Researcher: How does a small protein grip an exposed strand edge flanked by greasy side chains? It has to satisfy backbone hydrogen bonds and cover the hydrocarbon too. The target is an arylsulfatase regulator from Eubacteriales.

Target sequence: MAEKYPLLKKFHKPEFKGINHLVQTGELYLPSYDTCPACKTEWVFDLYGDIYGCTATTGQNQYKLGTYFPVFQLEANEVKEWQERSVLTIPECQDCEVSLICGGGCGAVAKDRLGKVQAPDCHPIKELLTIGLNYYGEDLLKIG

Starting minibinder: QREIEIDGVPIRIERPPNHRGGRLLSFDAAALSRLSLERLAQVAALLGDDTVIVIANVEDPERAARRFARRFRQ

This is the structural model for those sequences.
Amino acid sequence: MAEKYPLLKKFHKPEFKGINHLVQTGELYLPSYDTCPACKTEWVFDLYGDIYGCTATTGQNQYKLGTYFPVFQLEANEVKEWQERSVLTIPECQDCEVSLICGGGCGAVAKDRLGKVQAPDCHPIKELLTIGLNYYGEDLLKIG
Amino acid sequence: QREIEIDGVPIRIERPPNHRGGRLLSFDAAALSRLSLERLAQVAALLGDDTVIVIANVEDPERAARRFARRFRQ
Repeated sequence: MAEKYPLLKKFHKPEFKGINHLVQTGELYLPSYDTCPACKTEWVFDLYGDIYGCTATTGQNQYKLGTYFPVFQLEANEVKEWQERSVLTIPECQDCEVSLICGGGCGAVAKDRLGKVQAPDCHPIKELLTIGLNYYGEDLLKIG
Repeated sequence: QREIEIDGVPIRIERPPNHRGGRLLSFDAAALSRLSLERLAQVAALLGDDTVIVIANVEDPERAARRFARRFRQ
């Protein structure tokens, strides 16, 4: 892409999983064990008295985690599965060579596609890194 | 994506990525004690009946939930 359209590099600075950050600062991002904030740092309370773990699942009954009105109640086992989810608990991610760059993806996508939260949401991380190294190749050679 | 201010609390207004219609009103859990939930509800009603409230950095979901439940009981 960038090789065909050289002006694009002036105005379009895609991250490619941290390669632009490396170009700009000389540093890599810290390892990511978990990219999904659901039931960890993010909670959603809708106007109907229902609780969800993130914006992607809101309003879908299969993702409802409980209620806060009229009575507070959480599905404790389901909440625990979301809270414990990481590249260390997802079997397919435990041996993945890019897992700490990826972070395991979205729990909602994993559950929708594979029926469980403790499943991966795989992205083409190796391909994205390859594209990013080509896109920023000259810039990376200048880092001292 | 826009930001408004209610009672000195920044509130982000967003469209949900997977949601048909509605808006997301999001703010930091630390602001719950300052924020007028009546004013927040009035803003939500102006944005649509399916507006959703998102709270970031929640360490204790039961405590946050009790504050919202109190709003419905008055």

Modeller: Every structure and outcome here is computed, not measured. The binder's fourth strand pairs with the target's backbone at Trp43 and Phe45, and the following loop bonds to target Thr41. Its third helix covers the target's Trp43, Phe45, Tyr68, Phe69 and Phe72.

Researcher: Take histidine in place of binder Ala44, which touches target Leu47 from the second helix, with glycine in place of Glu62, which touches target Phe72 from the third. Where does this mutant land against the start?

Modeller: Below it in predicted binding, with no reliable pose. Histidine may crowd the leucine, or glycine may loosen the helix; the effects can't be separated.

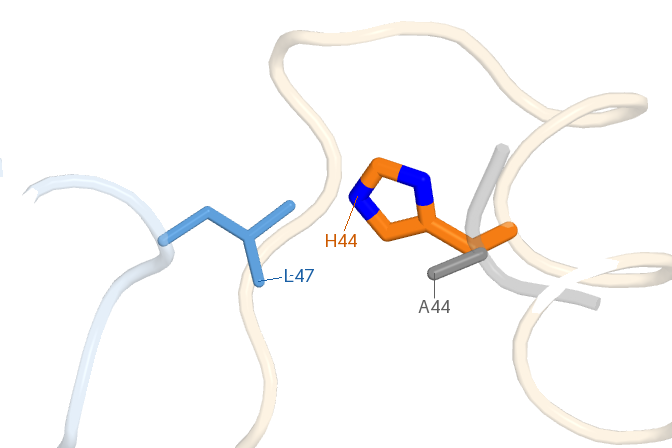
Histidine in place of Ala44 near target Leu47, with old side chains gray, new ones orange and target residues blue. Only one of the repeated predictions is pictured each time, with dashes for its possible hydrogen bonds; only those that persist from model to model count as bonds in the text.

Researcher: Is lysine in place of binder Ile53, whose backbone pairs with target Phe45, a better binder?

Modeller: No, it is predicted to be poorer, and its placement is uncertain. Lysine has the same backbone, so the likely trouble is trading a branched strand-former for a charge near greasy residues.

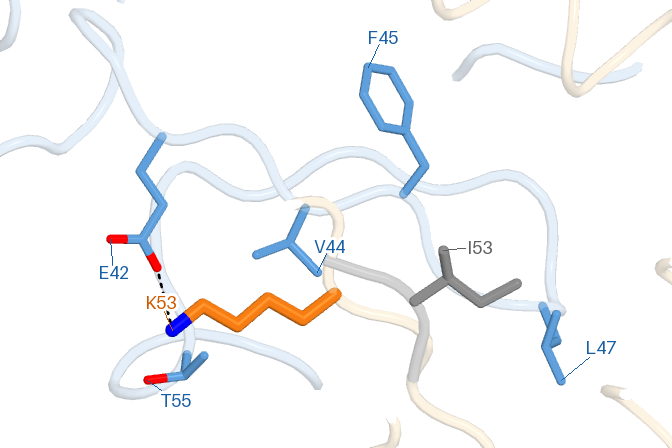
Lysine in place of Ile53, with target Glu42, Val44, Phe45, Leu47 and Thr55.

Researcher: Serine in place of binder Ala56, which grazes target Thr41 from the fourth strand: up, down or flat?

Modeller: Predicted binding is up, and this becomes the working design. Serine still only brushes Thr41, so the contacts don't explain the gain.

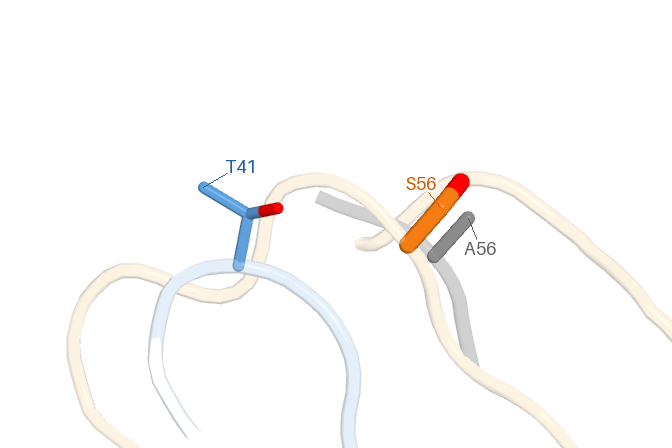
Serine in place of Ala56, beside target Thr41.

Researcher: Binder Pro61, in the third helix, rests on target Trp43. Does tyrosine in its place undermine the working design?

Modeller: Yes, severely, in the prediction. No convincing pose emerges, perhaps because so large and rigid a ring cannot fit beside the tryptophan.

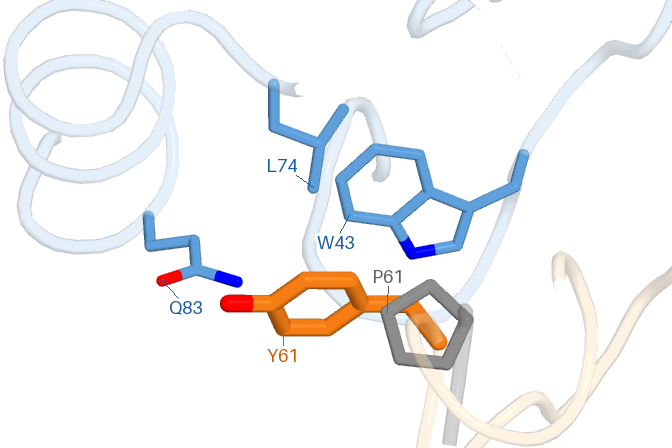
Tyrosine in place of Pro61, with target Trp43, Leu74 and Gln83.

Researcher: Further along that helix, Ala64 lightly touches target Phe45. Where does glutamine in its place land?

Modeller: Below the working design, as modelled. Glutamine finds no lasting contact, and binder Phe72 leaves target Tyr68. A longer polar side chain may disturb how the helix sits.

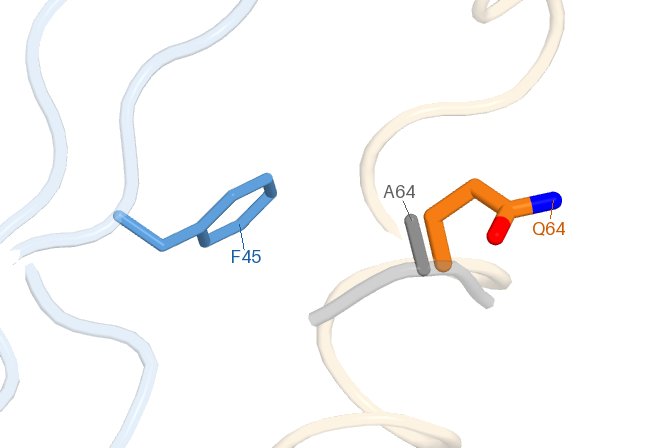
Glutamine in place of Ala64, near target Phe45.

Researcher: Binder Val54, on the pairing strand, lies against target Glu42 and Val44. Is isoleucine in its place better?

Modeller: No, predicted binding is poorer. Isoleucine keeps Glu42 but swaps Val44 for target Thr55. Binder Ala64 gains target Phe45, while binder Val52 loses target Thr58. The extra carbon seems to shift a close fit.

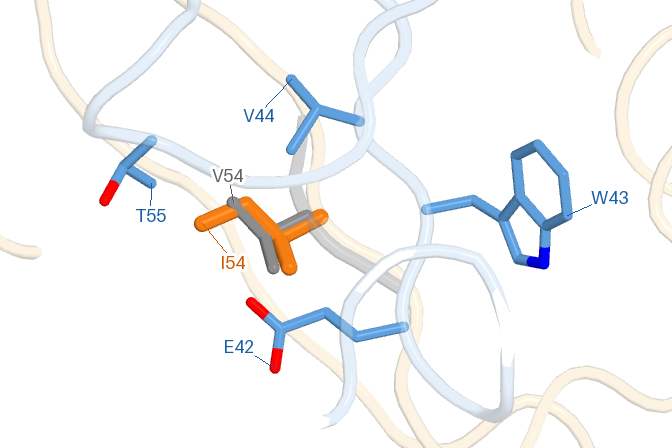
Isoleucine in place of Val54, with target Glu42, Trp43, Val44 and Thr55.

Researcher: Isoleucine in place of binder Leu24, which meets target Thr55 from the third strand: up, down or flat?

Modeller: Up, by prediction, so it joins Ser56 in the working design. The Thr55 contact stays, though binder Phe72 loses target Phe69. Branching next to the backbone favors strands, which may explain what the contacts don't.

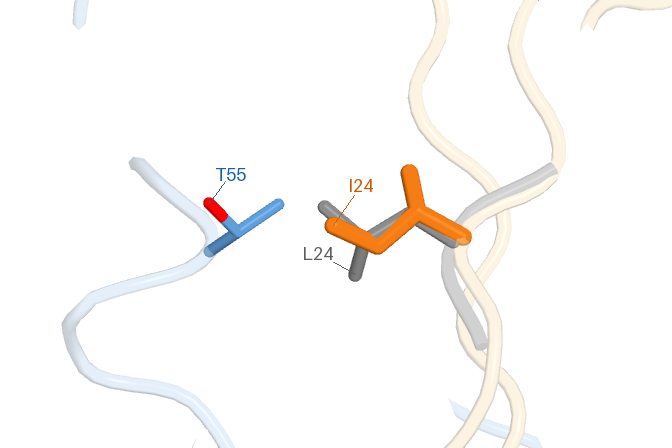
Isoleucine in place of Leu24, beside target Thr55.

Researcher: Binder Phe72, late in the third helix, sits on target Leu47. Does tyrosine in its place undermine anything?

Modeller: No, predicted binding keeps pace, and the working design stands. Tyrosine hydrogen-bonds to Leu47's backbone and reaches target Tyr68 and Phe69. Binder Ala64 gains target Phe45, Ala65 moves from there to Tyr68, and Arg73 loses Phe69. Gains and losses apparently cancel.

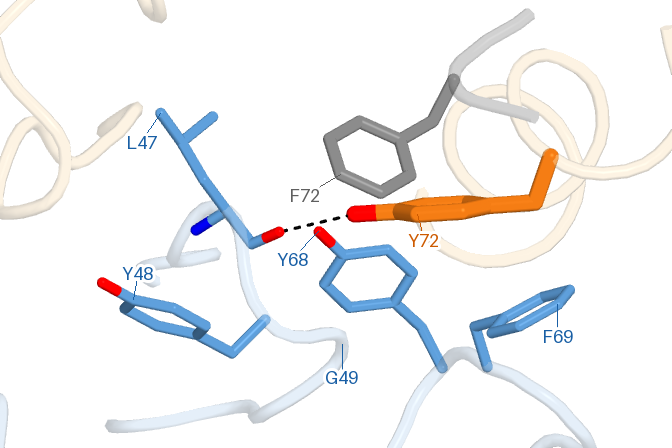
Tyrosine in place of Phe72, with the old binder laid onto the new pose, near target Leu47, Tyr48, Gly49, Tyr68 and Phe69.

Researcher: Where does glycine in place of binder Arg66 land? That helix residue has no consistent target contact.

Modeller: On par in the prediction, so it isn't kept. Glycine makes no steady contact either, suggesting the position contributes little.

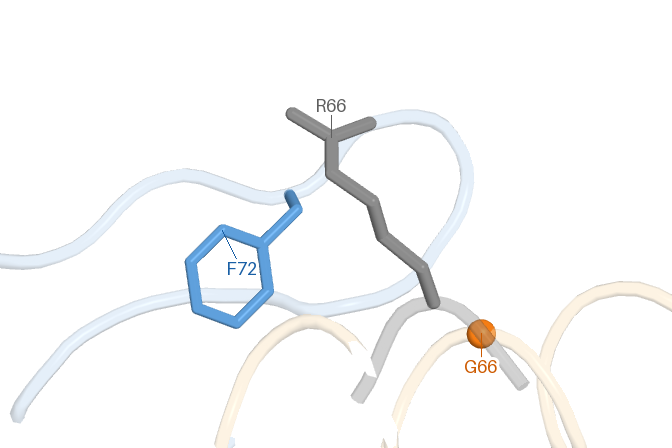
Glycine in place of Arg66, near target Phe72.

Researcher: Binder Val52, on the pairing strand, touches target Val44, Asp46 and Thr58. Is threonine in its place a better binder?

Modeller: No, it is predicted to be far poorer. Threonine keeps Val44 and Thr58 but loses Asp46. The shapes are nearly identical, so the likely cost is burying a hydroxyl where a methyl was.

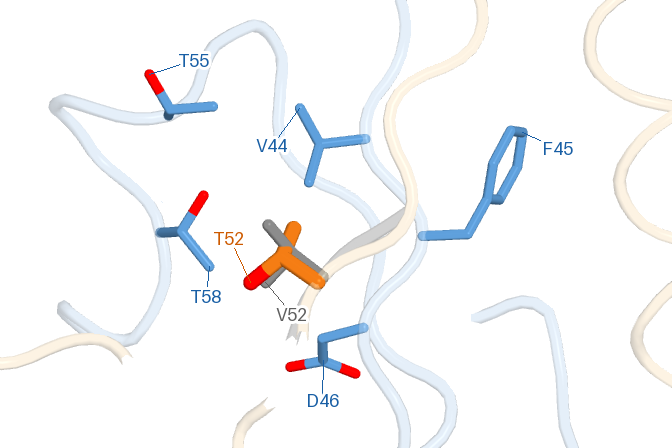
Threonine in place of Val52, with target Val44, Phe45, Asp46, Thr55 and Thr58.

Researcher: In the third helix, Ala65 touches target Phe45 and Phe72, and Phe68 touches target Phe45 and Tyr68. With glutamate in place of Ala65 and leucine in place of Phe68, is binding up, down or flat?

Modeller: Sharply down, as computed. Glutamate holds no contact, and leucine keeps only Phe45. Binder Ala69, Phe72 and Arg73 lose their respective target partners, Tyr68, Leu47 and Phe69. Either the charge or the missing ring could unseat the helix.

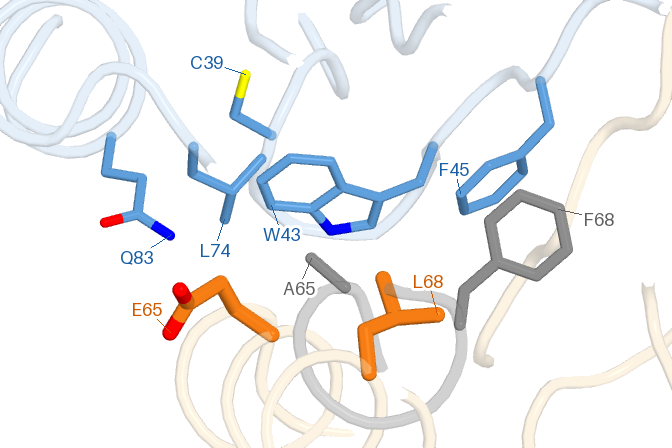
Glutamate in place of Ala65 and leucine in place of Phe68, with the old binder laid onto the new pose, near target Cys39, Trp43, Phe45, Leu74 and Gln83.

Researcher: Binder Gly48, in a loop, skims target Leu47. Binder Ile55 pairs with target Trp43's backbone and leans on Phe45. Do alanine in place of Gly48 and glutamate in place of Ile55 undermine the working design?

Modeller: Yes, predicted binding falls steeply, with no dependable pose. Charge against Phe45 is a plausible cause, though the loop may also need glycine's flexibility.

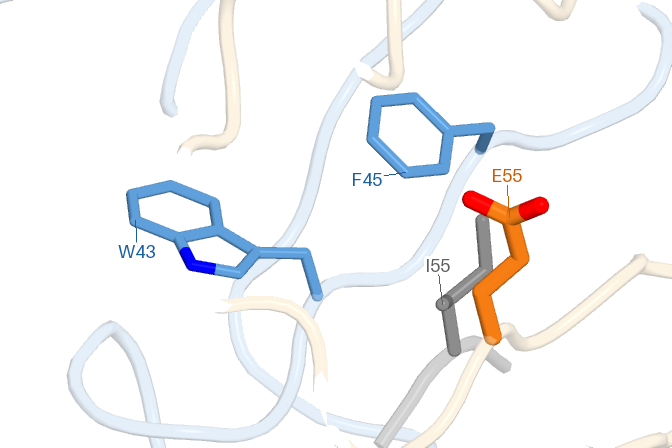
Glutamate in place of Ile55, with target Trp43 and Phe45.

Researcher: Binder Arg20, in another loop, hydrogen-bonds to target Gln60. Where does threonine in its place land?

Modeller: On par by prediction, so arginine stays. The bond disappears, and binder Ala65 loses target Phe45. A peripheral hydrogen bond competing with water is probably worth little.

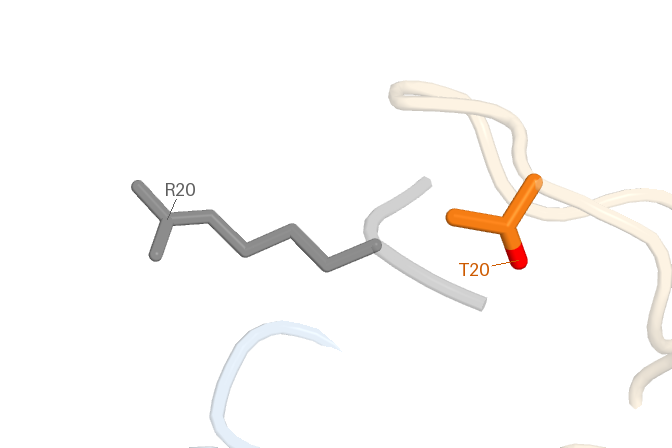
Threonine in place of Arg20, with the old binder laid onto the new pose and no target residue near enough to draw.

Researcher: Is valine in place of binder Ala45 better? That second-helix alanine has no regular target contact.

Modeller: No, they are predicted to be on par, and alanine stays. Valine grazes target Leu47 and binder Phe72 regains target Phe69, but binder Ala65, Ala69 and Arg73 lose contacts. The packing seems merely to reshuffle.

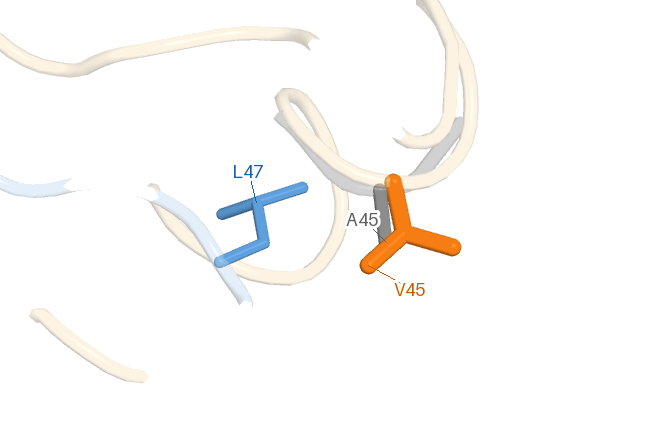
Valine in place of Ala45, near target Leu47.

Researcher: Take tyrosine in place of binder Ile55, the strand residue against target Trp43 and Phe45, with asparagine in place of Ser56, which brushes target Thr41 and Glu42. Up, down or flat?

Modeller: Far down in predicted binding, with no trustworthy pose. Tyrosine may be too bulky, or asparagine may weaken the strand; neither is isolated.

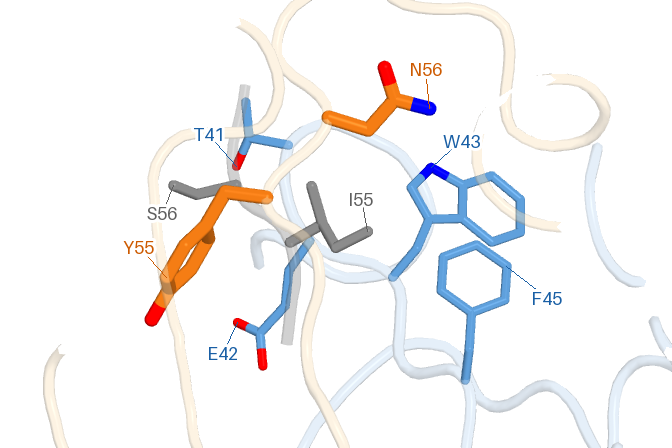
Tyrosine in place of Ile55 and asparagine in place of Ser56, with target Thr41, Glu42, Trp43 and Phe45.

Researcher: What about valine in place of that same Ile55, with isoleucine in place of Pro61, which rests on target Trp43? Does that undermine the working design?

Modeller: No, it is predicted to build on it, and both mutations are carried forward. Valine preserves the backbone pairing and the Phe45 contact. Isoleucine spans target Trp43, Phe45 and Phe72, while binder Ala65 shifts from Phe45 to target Tyr68. Isoleucine may fill space too tight for tyrosine, possibly helped by the smaller valine, but neither earns the credit alone.

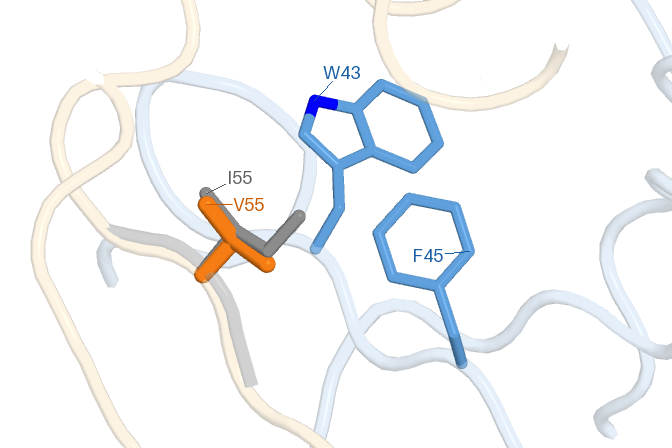
Valine in place of Ile55, with target Trp43 and Phe45.

Researcher: Binder Phe68 touches target Phe45 and Tyr68, and binder Phe72 touches target Leu47 and Tyr68. Where do methionine in place of Phe68 and tryptophan in place of Phe72 land?

Modeller: On par, as modelled, so both phenylalanines stay. The new residues keep those contacts and tryptophan adds target Phe69, but binder Asp49 loses its backbone hydrogen bond to target Tyr48. This end of the helix appears to accept different large hydrophobic groups.

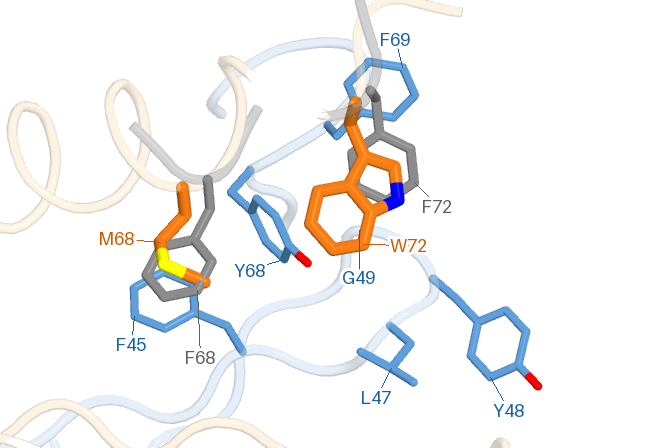
Methionine in place of Phe68 and tryptophan in place of Phe72, with target Phe45, Leu47, Tyr48, Gly49, Tyr68 and Phe69.

Researcher: Which design is best overall?

Modeller: The one carrying Ile24, Val55, Ser56 and Ile61. It is predicted to bind far better than the start, with a confidently modelled interface.

Final sequence: QREIEIDGVPIRIERPPNHRGGRILSFDAAALSRLSLERLAQVAALLGDDTVIVVSNVEDIERAARRFARRFRQ

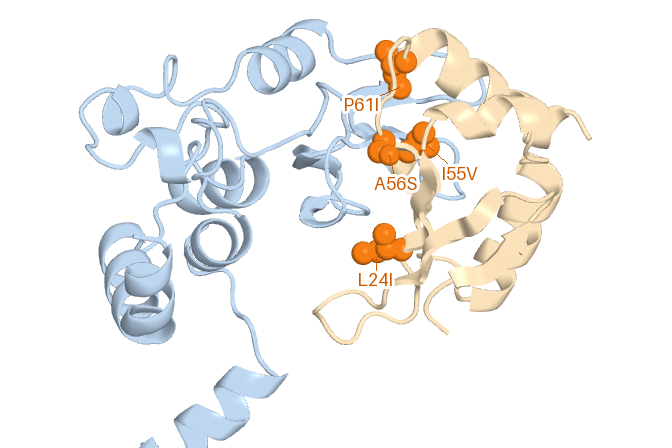
The whole final complex, with the target pale blue, the binder pale orange and side chains that differ from the start as orange spheres.

Researcher: So what does this target want?

Modeller: The predictions favor backbone bonds from binder positions 53, 55, 57 and 58 to target Phe45, Trp43 and Thr41. They favor branched hydrophobic side chains on the binder's strands: valine at 52 and 54, isoleucine at 24 and 53, and valine or isoleucine at 55. Serine suits 56.

On the binder's helix, they favor isoleucine at 61, alongside Val55, against the target's aromatic rings, with small residues at 64 and 65, a large hydrophobic one at 68 and an aromatic one at 72. Binder positions 20, 45 and 66 look tolerant.

They argue against a hydroxyl at binder position 52, lysine at 53, extra bulk at 54, tyrosine at 61 and glutamine at 64. Charge at 55 or 65 and a ring at 55 are also suspect, though that evidence comes only from paired mutations.